# Reading a nanobody interface with a Tox-ART-HYD1 protein

The starting design is a nanobody whose three binding loops, CDR1 to CDR3, rest against a Tox-ART-HYD1 domain-containing protein from Gammaproteobacteria, or possibly one domain of it. Every structure and outcome here comes from computation, not from an assay.

Target sequence: MSCTRVRHYTNRKGSTAIKESGMIKAQDNNRFYVELANKKPLNQLEAETKYRIKEGRGRDYVETDVPTELLEWKVNPAYHTKELTVKGDVFLKNPEIIQRK

Starting nanobody: QVQLQESGGGSVQAGGSLKLSCAASGRTFSIKFMGWFRQAPGQDREFVATINYAGNAIYADSVKGRFTISRDNAKNTGYLQMNSLKPEDTAVYYCAAGSEWGGWYVDDYDYWGQGTQVTVSS

Backbone model:
């Protein structure tokens, strides 16, 4: 099985829930949003601006290995930008959970 | 080493329910993930459900809302409650355990039971 390391930005409630459950749960569209964890993580403002996420939801991040076949680039029709998603819920594998001040 | 033994299989009418059990013995403290797979004749082994050490579960789309995986860590036993059974659920059901990882792929799991037959009649 091939895995890819990804980074998921979230708020403190989200990062705590992920830490306690050992999983990242998909949103209503059966996907959650990530970036490749091959570069330095964005600070909160950078993440919220780049990914158009609500204020506060770029505070923390979770890095984990995910099966590569669950990754899908999707084009946002409103902004014509590519967004990287993971299909479904995933258990954490080799995680790093960073709760930032 | 870990040994897994399934039980609870059998025949049931469509719409019925069954509860499968998977008893683990041996070095059970190393089991972090327990999973259920199934195999119908002429098909590959198919993922059904998995549960991590914290009791959180992931399900195949085909069983979501009908099946519930659980585990009793004190008894080293996993369970699969199967409700609203359909003829297409007919298969041999296998319990699996993983010490480091346990997702939805057969290769994720280190240990396997021998299987228990579930037959769902119209």
């Amino acid at each position: 099985m091939s895995c890819t390391r990804v980074r998921h930005y979230t708020n403190r409630k989200g990062s705590t829930a992920i830490k306690e459950s050992g999983m990242i749960k998909a949103q209503d569209n059966n996907r959650f949003y990530v970036e490749l964890a091959n570069k330095k993580p964005l600070n909160q403002l950078e993440a919220e601006t780049k990914y158009r996420i609500k204020e506060g939801r770029g505070r923390d991040y979770v890095e984990t290995d995910v099966p590569t076949e669950l990754l899908e680039w999707k084009v946002n029709p409103a902004y014509h930008t590519k967004e990287l998603t993971v299909k479904g819920d995933v258990f954490l594998k080799n995680p790093e959970i960073i709760q930032r001040k | 080493q870990v040994q897994l033994q399934e039980s609870g299989g059998g025949s049931v009418q469509a719409g019925g329910s069954l509860k499968l059990s998977c008893a683990a013995s041996g070095r059970t403290f190393s089991i972090k993930f327990m999973g259920w797979f199934r195999q119908a004749p002429g098909q590959d082994r198919e993922f059904v459900a998995t549960i991590n050490y914290a009791g959180n579960a992931i399900y195949a789309d085909s069983v979501k809302g009908r099946f519930t995986i659980s585990r009793d860590n004190a008894k080293n036993t996993g369970y699969l409650q199967m409700n609203s059974l359909k003829p297409e659920d007919t298969a041999v059901y296998y319990c699996a355990a993983g010490s480091e990882w346990g997702g939805w792929y057969v290769d994720d799991y280190d240990y396997w039971g021998q299987g228990t037959q579930v037959t769902v009649s119209s």

Numbering runs sequentially along each chain and follows no antibody scheme. The binder's Phe33 (CDR1), Thr50, Asn52 and Ile58 (CDR2) and Trp101 (CDR3) gather around the target's Phe91, which lies in a loop. CDR2 also reaches the target's Ser21 and Met23, while CDR3 extends to its Met1, Pro67, Glu69 and Leu70.

All substitutions are in the binder. Each mutant is built on and compared with the current lead, which is initially the starting design.

## Trp101Asp

Trp101 in CDR3 lies against the target's Phe91, Leu92 and Lys93. Does aspartate here favour or disfavour binding?

It is predicted to disfavour binding, and is dropped. The mutant cannot be placed reliably on the target. A small, charged side chain probably cannot replace the ring's broad nonpolar surface.

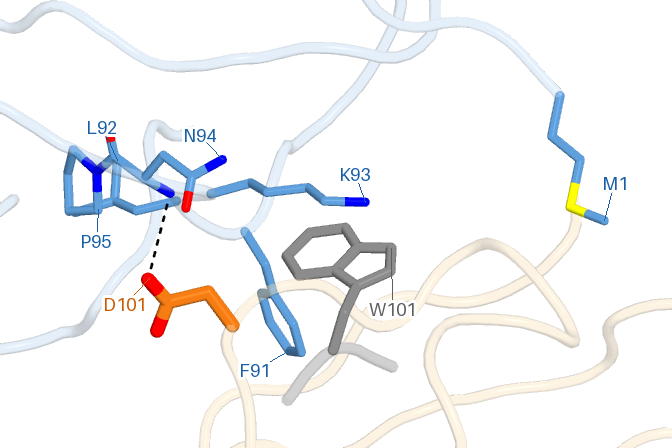
Trp101Asp near the target's Phe91, Leu92 and Lys93, with the old side chain gray, the new one orange and target residues blue. Dashes in these pictures mark polar contacts in a single prediction; a bond that most other predictions lack is treated as absent in the text.

## Thr50Val

Thr50 in CDR2 touches the target's Phe91. Could you order the valine mutant without worrying about losing binding?

Yes, predicted binding improves, and this becomes the current lead. Val50 keeps the same contact. It has threonine's shape with a methyl in place of the hydroxyl, which likely suits the nonpolar ring better.

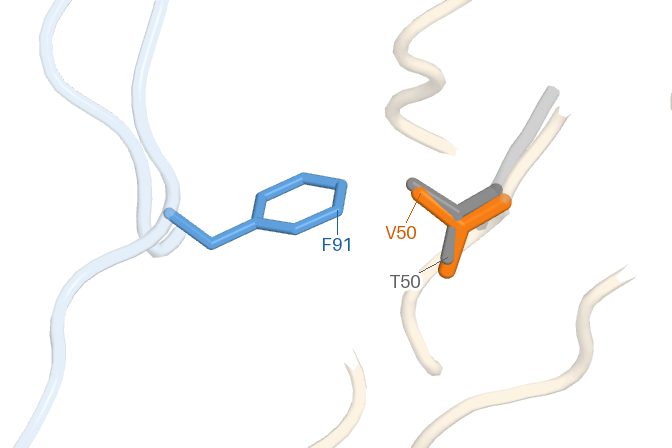
Thr50Val beside the target's Phe91.

## Asn56Tyr/Trp104Arg

Asn56 in CDR2 touches the target's Ser21 and Met23 and hydrogen-bonds to the Ser21 backbone. Trp104 in CDR3 covers the target's Pro67, Leu70 and Val90. What does this pair do to affinity?

It raises predicted affinity, and both substitutions join the lead. Tyr56 keeps its neighbours without the hydrogen bond, while Arg104 trades the nonpolar contacts for a hydrogen bond to the target's Asp89 backbone. Either the broader ring or the new bond could help; their shares cannot be separated.

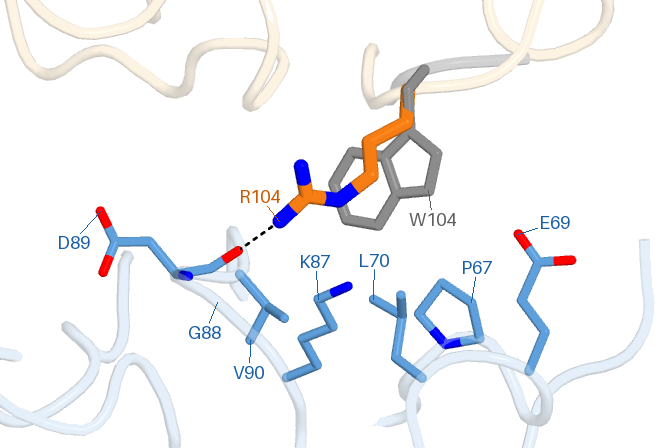
Trp104Arg with the target's Pro67, Leu70, Asp89 and Val90.

## Ala57Leu

Ala57 in CDR2 only grazes the target's Met23 and Phe91. Is the leucine mutant expected to bind less well than the current lead?

Yes, far less well in the model, so alanine stays. No trustworthy complex emerges. The extra bulk may disturb a loop whose neighbouring residues both contact the target.

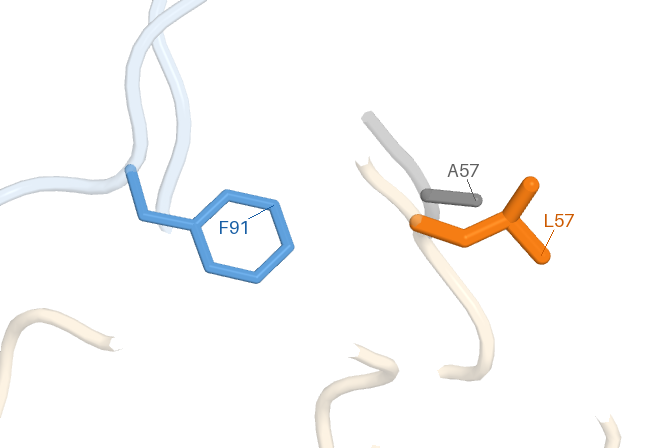
Ala57Leu near the target's Phe91.

## Tyr105Trp

Tyr105 in CDR3 rests against the target's Met1, Pro67 and Glu69, hydrogen-bonding to Glu69. Would tryptophan be worth keeping?

No, predicted binding declines. Trp105 still meets Met1 and Pro67 but loses Glu69 altogether. The larger ring may simply fit this spot awkwardly.

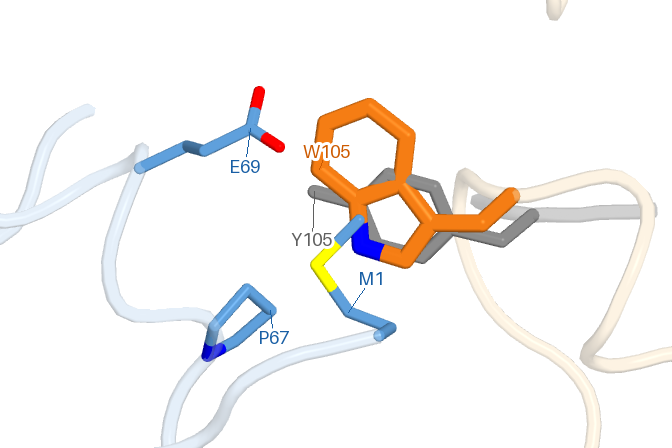
Tyr105Trp with the target's Met1, Pro67 and Glu69.

## Gly98Ala

Gly98 in CDR3 makes no lasting contact with the target. Does adding a methyl favour or disfavour binding?

It favours predicted binding and is carried forward. Ala98 makes no steady contact either, but the binder's Trp101 gains a hydrogen bond to the target's Leu92 backbone. Alanine is less flexible than glycine and may settle the loop into a useful shape.

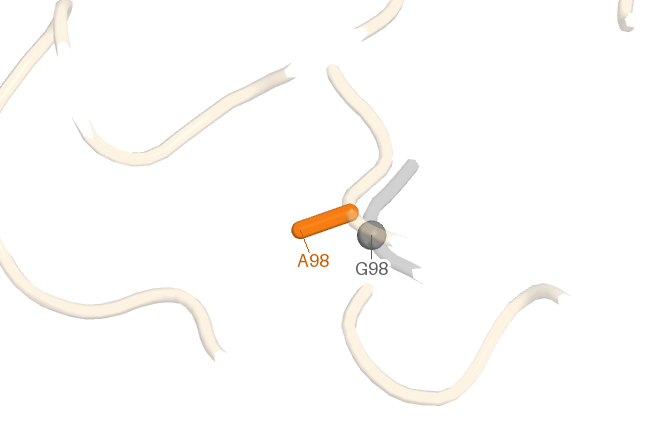
Gly98Ala, with no target residue close enough to draw.

## Val50Tyr

Val50 sits against the target's Phe91. Could you order tyrosine here without risking binding?

No, predicted binding drops sharply, and valine stays. The model finds no convincing placement. A site that accepts threonine and valine probably lacks room for a second ring beside Phe91.

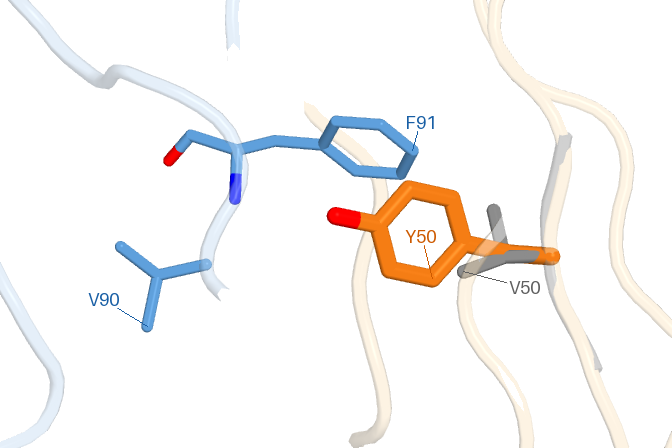
Val50Tyr laid onto the earlier design's pose, beside the target's Val90 and Phe91.

## Ile51Tyr/Tyr56Val/Gly102Leu

Ile51 in CDR2 and Gly102 in CDR3 just brush the target's Phe91, while Tyr56 lies along its Ser21 and Met23. What do these substitutions do to affinity?

They lower predicted affinity greatly, and none is kept. The complex has no dependable arrangement. Added bulk at 51 or 102, or lost surface at 56, could each be responsible.

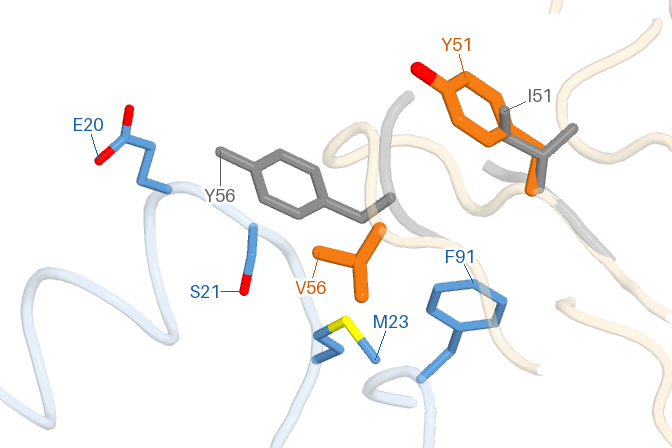
Tyr56Val and Ile51Tyr laid onto the earlier design's pose, near the target's Ser21, Met23 and Phe91.

## Tyr105Val

Tyr105 still spans the target's Met1, Pro67 and Glu69, with its hydrogen bond to Glu69. Does the valine mutant bind less well in the model?

No, it is predicted to bind about as well, and the lead is unchanged. Val105 reaches only Met1, but the binder's Trp101 picks up the target's Pro67 and a hydrogen bond to its Phe91 backbone. That may offset the loss, and it suggests the Glu69 bond is dispensable.

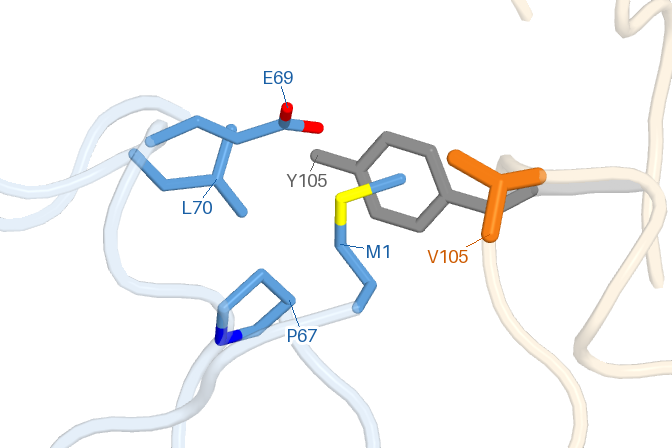
Tyr105Val with the target's Met1, Pro67 and Glu69.

## Tyr56Lys/Trp101Val

Tyr56 contacts the target's Ser21 and Met23. Trp101 lies against the target's Phe91 and Lys93 and hydrogen-bonds to its Leu92 backbone. Would this pair be worth adopting?

No, predicted binding declines steeply. Lys56 keeps both neighbours, but Val101 retains only Lys93. Losing the ring beside Phe91 is a plausible cause, though the new charge at 56 may contribute.

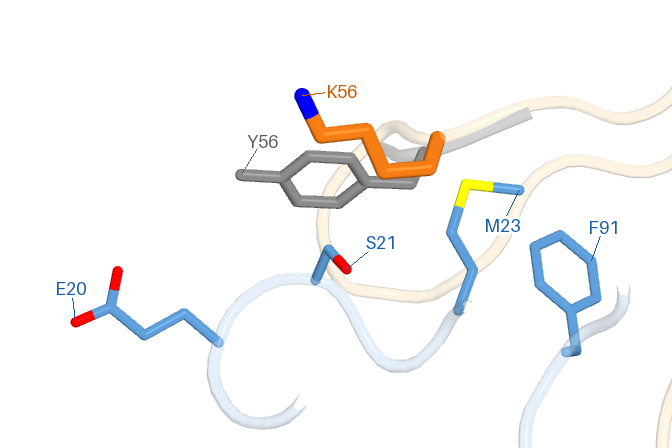
Tyr56Lys near the target's Glu20, Ser21 and Met23.

## Val50Thr/Tyr56Asn/Ile58Leu

Val50 touches the target's Phe91, Tyr56 its Ser21 and Met23, and Ile58 its Met23, Asp89, Val90 and Phe91. Does restoring two starting residues while swapping isoleucine for its isomer favour binding?

It disfavours predicted binding and is set aside. Thr50 still meets Phe91 and Asn56 regains its bond to the Ser21 backbone, but Leu58 loses Val90. Undoing the helpful valine probably costs something, although the other substitutions may share the blame.

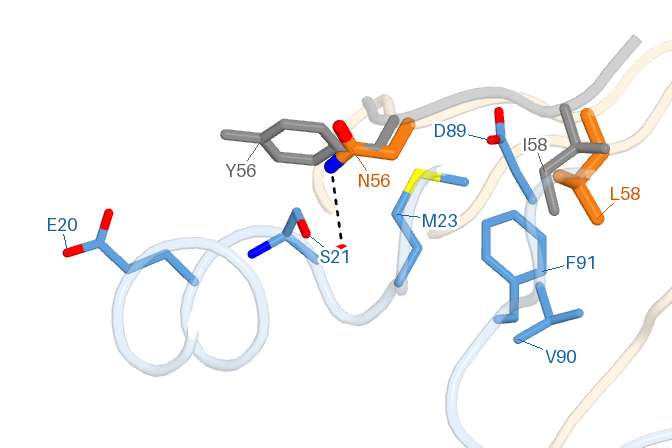
Ile58Leu and Tyr56Asn with the target's Ser21, Met23, Asp89, Val90 and Phe91.

## Phe33Pro

Phe33 in CDR1 leans on the target's Phe91. Could you order proline here without worrying about binding?

No, predicted binding drops, so phenylalanine stays. Pro33 has no steady contact with the target. It likely leaves one side of Phe91 uncovered, and may also strain the binder's backbone.

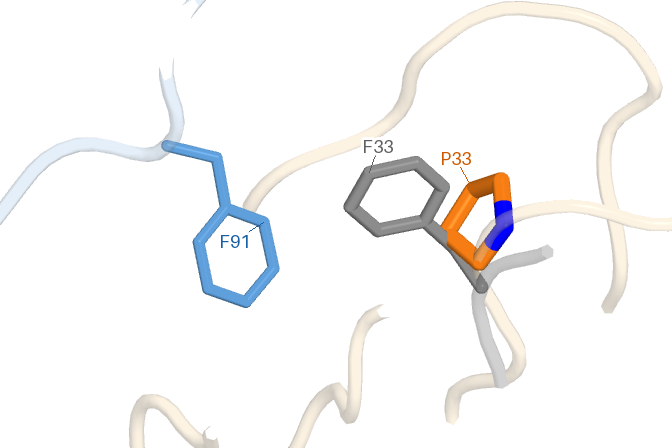
Phe33Pro beside the target's Phe91.

## Ala57Ser

Ala57 remains in marginal contact with the target's Met23 and Phe91. What does serine do to affinity?

It leaves predicted affinity about unchanged, and the lead keeps alanine. Ser57 makes the same faint contacts. Taken with the leucine result, this suggests that small size matters more here than polarity.

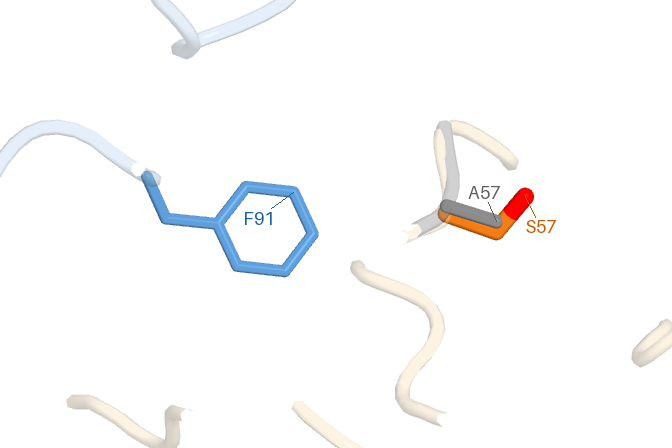
Ala57Ser near the target's Phe91.

## Tyr56Asp

Tyr56 lies over the target's Ser21 and Met23. Is the aspartate mutant expected to bind less well than the current lead?

Yes, much less well by prediction, so tyrosine stays. Asp56 touches the same residues, so contacts alone do not explain the loss. It offers less surface, and its negative charge may be unwelcome beside the target's nonpolar Met23 and nearby acidic Glu20.

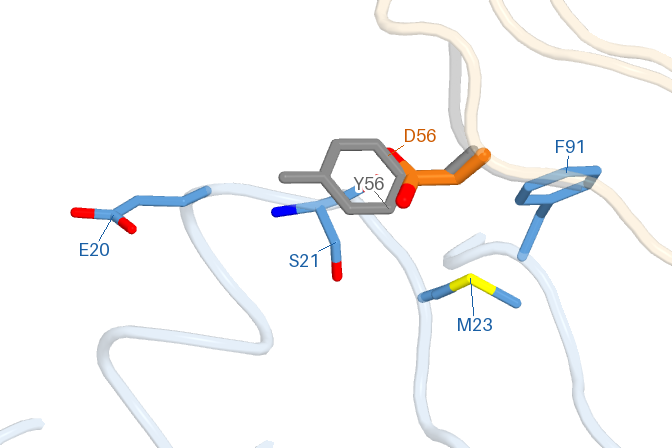
Tyr56Asp near the target's Glu20, Ser21 and Met23.

## Gly102Pro

Gly102 in CDR3 only skims the target's Phe91. Would proline be worth keeping?

No, predicted binding falls a long way. Pro102 makes no steady contact, and the binder's Tyr105 loses the target's Pro67. Trp101 shifts its hydrogen bond from the target's Leu92 backbone to that of Phe91 and gains Met1 and Pro67. Proline probably forbids a loop shape that glycine allows.

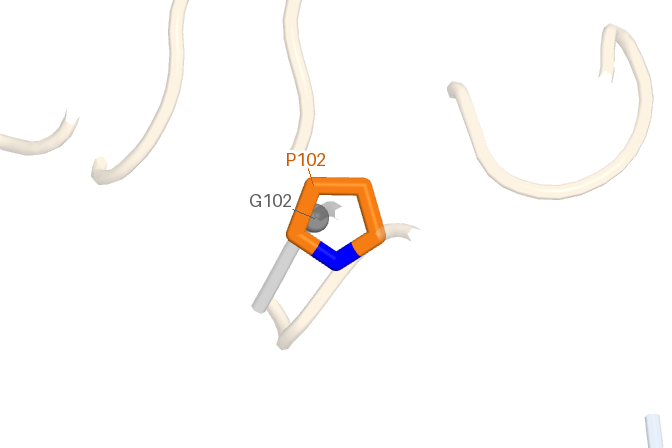
Gly102Pro, with no target residue near enough to draw.

## Phe29Ser/Tyr53Arg/Trp101Phe

Phe29 in CDR1 and Tyr53 in CDR2 have no lasting target contacts. Trp101 meets the target's Phe91 and Lys93 and bonds to its Leu92 backbone. Does this combination favour or disfavour binding?

It favours predicted binding and becomes the current lead. Ser29 and Arg53 likewise make no steady contact. Phe101 cannot form the hydrogen bond but nestles against Phe91, Leu92 and Lys93. A smaller ring seems sufficient, though no single substitution can take the credit.

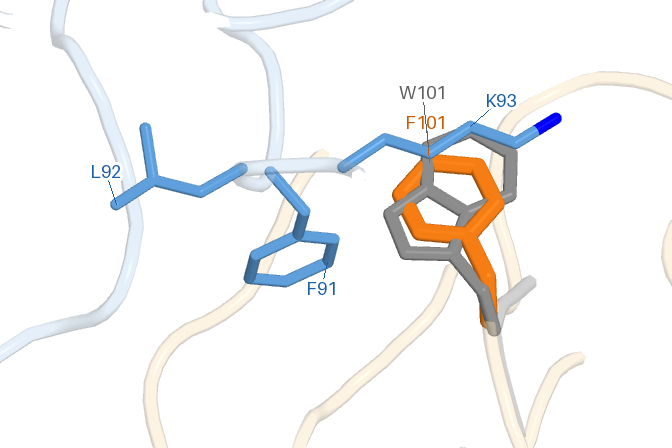
Trp101Phe with the target's Phe91, Leu92 and Lys93.

## Asn52Lys/Ile58Tyr

Asn52 hydrogen-bonds to the target's Ser21 backbone and touches its Phe91. Ile58 contacts the target's Met23, Asp89, Val90 and Phe91. Could you order this pair without risking binding?

No, predicted binding drops severely, and neither is kept. The mutant's position on the target becomes uncertain. Both new side chains are larger, and either could crowd the space around Phe91.

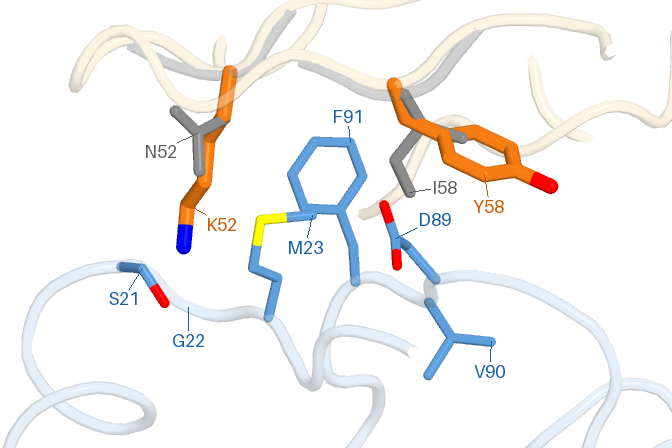
Ile58Tyr and Asn52Lys laid onto the earlier design's pose, near the target's Ser21, Met23, Val90 and Phe91.

## Phe33Val/Ile58Met/Tyr105Lys

Phe33 touches the target's Phe91, Ile58 its Met23 and Asp89 through Phe91, and Tyr105 its Met1, Pro67 and Glu69, with a hydrogen bond to the last. What do these substitutions do to affinity?

They lower predicted affinity substantially and are dropped. Val33 keeps Phe91, but Met58 loses Val90 and the binder's Phe101 loses the target's Leu92. Lys105 forms a salt bridge with Glu69 while giving up Met1 and Pro67. The charge pair apparently cannot repay the combined loss of nonpolar contact.

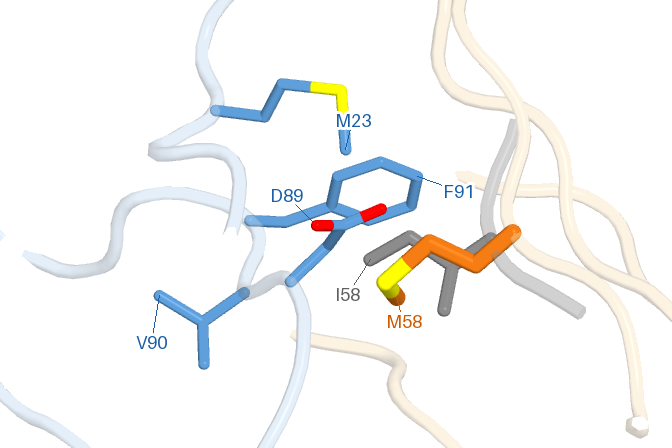
Ile58Met with the target's Met23, Asp89, Val90 and Phe91.

## The resulting design

The best design carries Phe29Ser/Thr50Val/Tyr53Arg/Asn56Tyr/Gly98Ala/Trp101Phe/Trp104Arg. It is predicted to bind far better than the start, with a confidently modelled interface.

Final nanobody: QVQLQESGGGSVQAGGSLKLSCAASGRTSSIKFMGWFRQAPGQDREFVAVINRAGYAIYADSVKGRFTISRDNAKNTGYLQMNSLKPEDTAVYYCAAASEFGGRYVDDYDYWGQGTQVTVSS

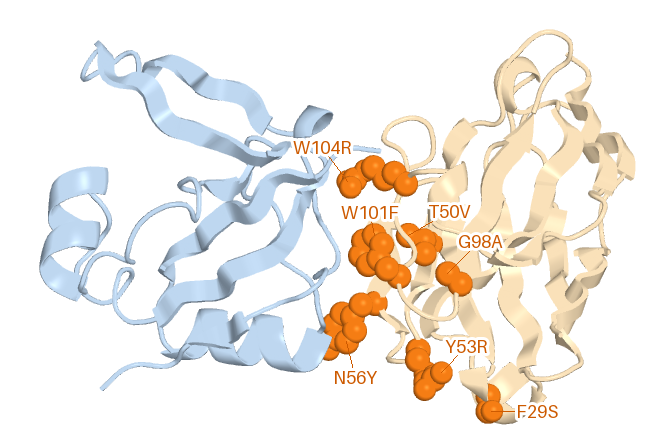
The final complex, with the target pale blue, the binder pale orange and side chains that differ from the start as orange spheres.

## What this target wants

The predictions favour a snug, largely nonpolar cradle for the target's Phe91. In the binder, that means aromatic rings at 33 and 101, a compact valine at 50 and isoleucine at 58, which also reaches the target's Val90. Support for isoleucine comes only from combined mutants.

Around this core, the favoured design uses Asn52 and Arg104 to hydrogen-bond to the target's backbone at Ser21 and Asp89, and Tyr56 to cover its Ser21 and Met23. Binder position 105 does about equally well with tyrosine or valine. Alanine at 98 and glycine at 102 appear to help through loop shape.

The predictions argue against bulk at binder positions 50 and 57, aspartate at 56 or 101, proline at 33 or 102, and tryptophan at 105. Fit around the target's Phe91 seems to matter more than any added hydrogen bond or salt bridge.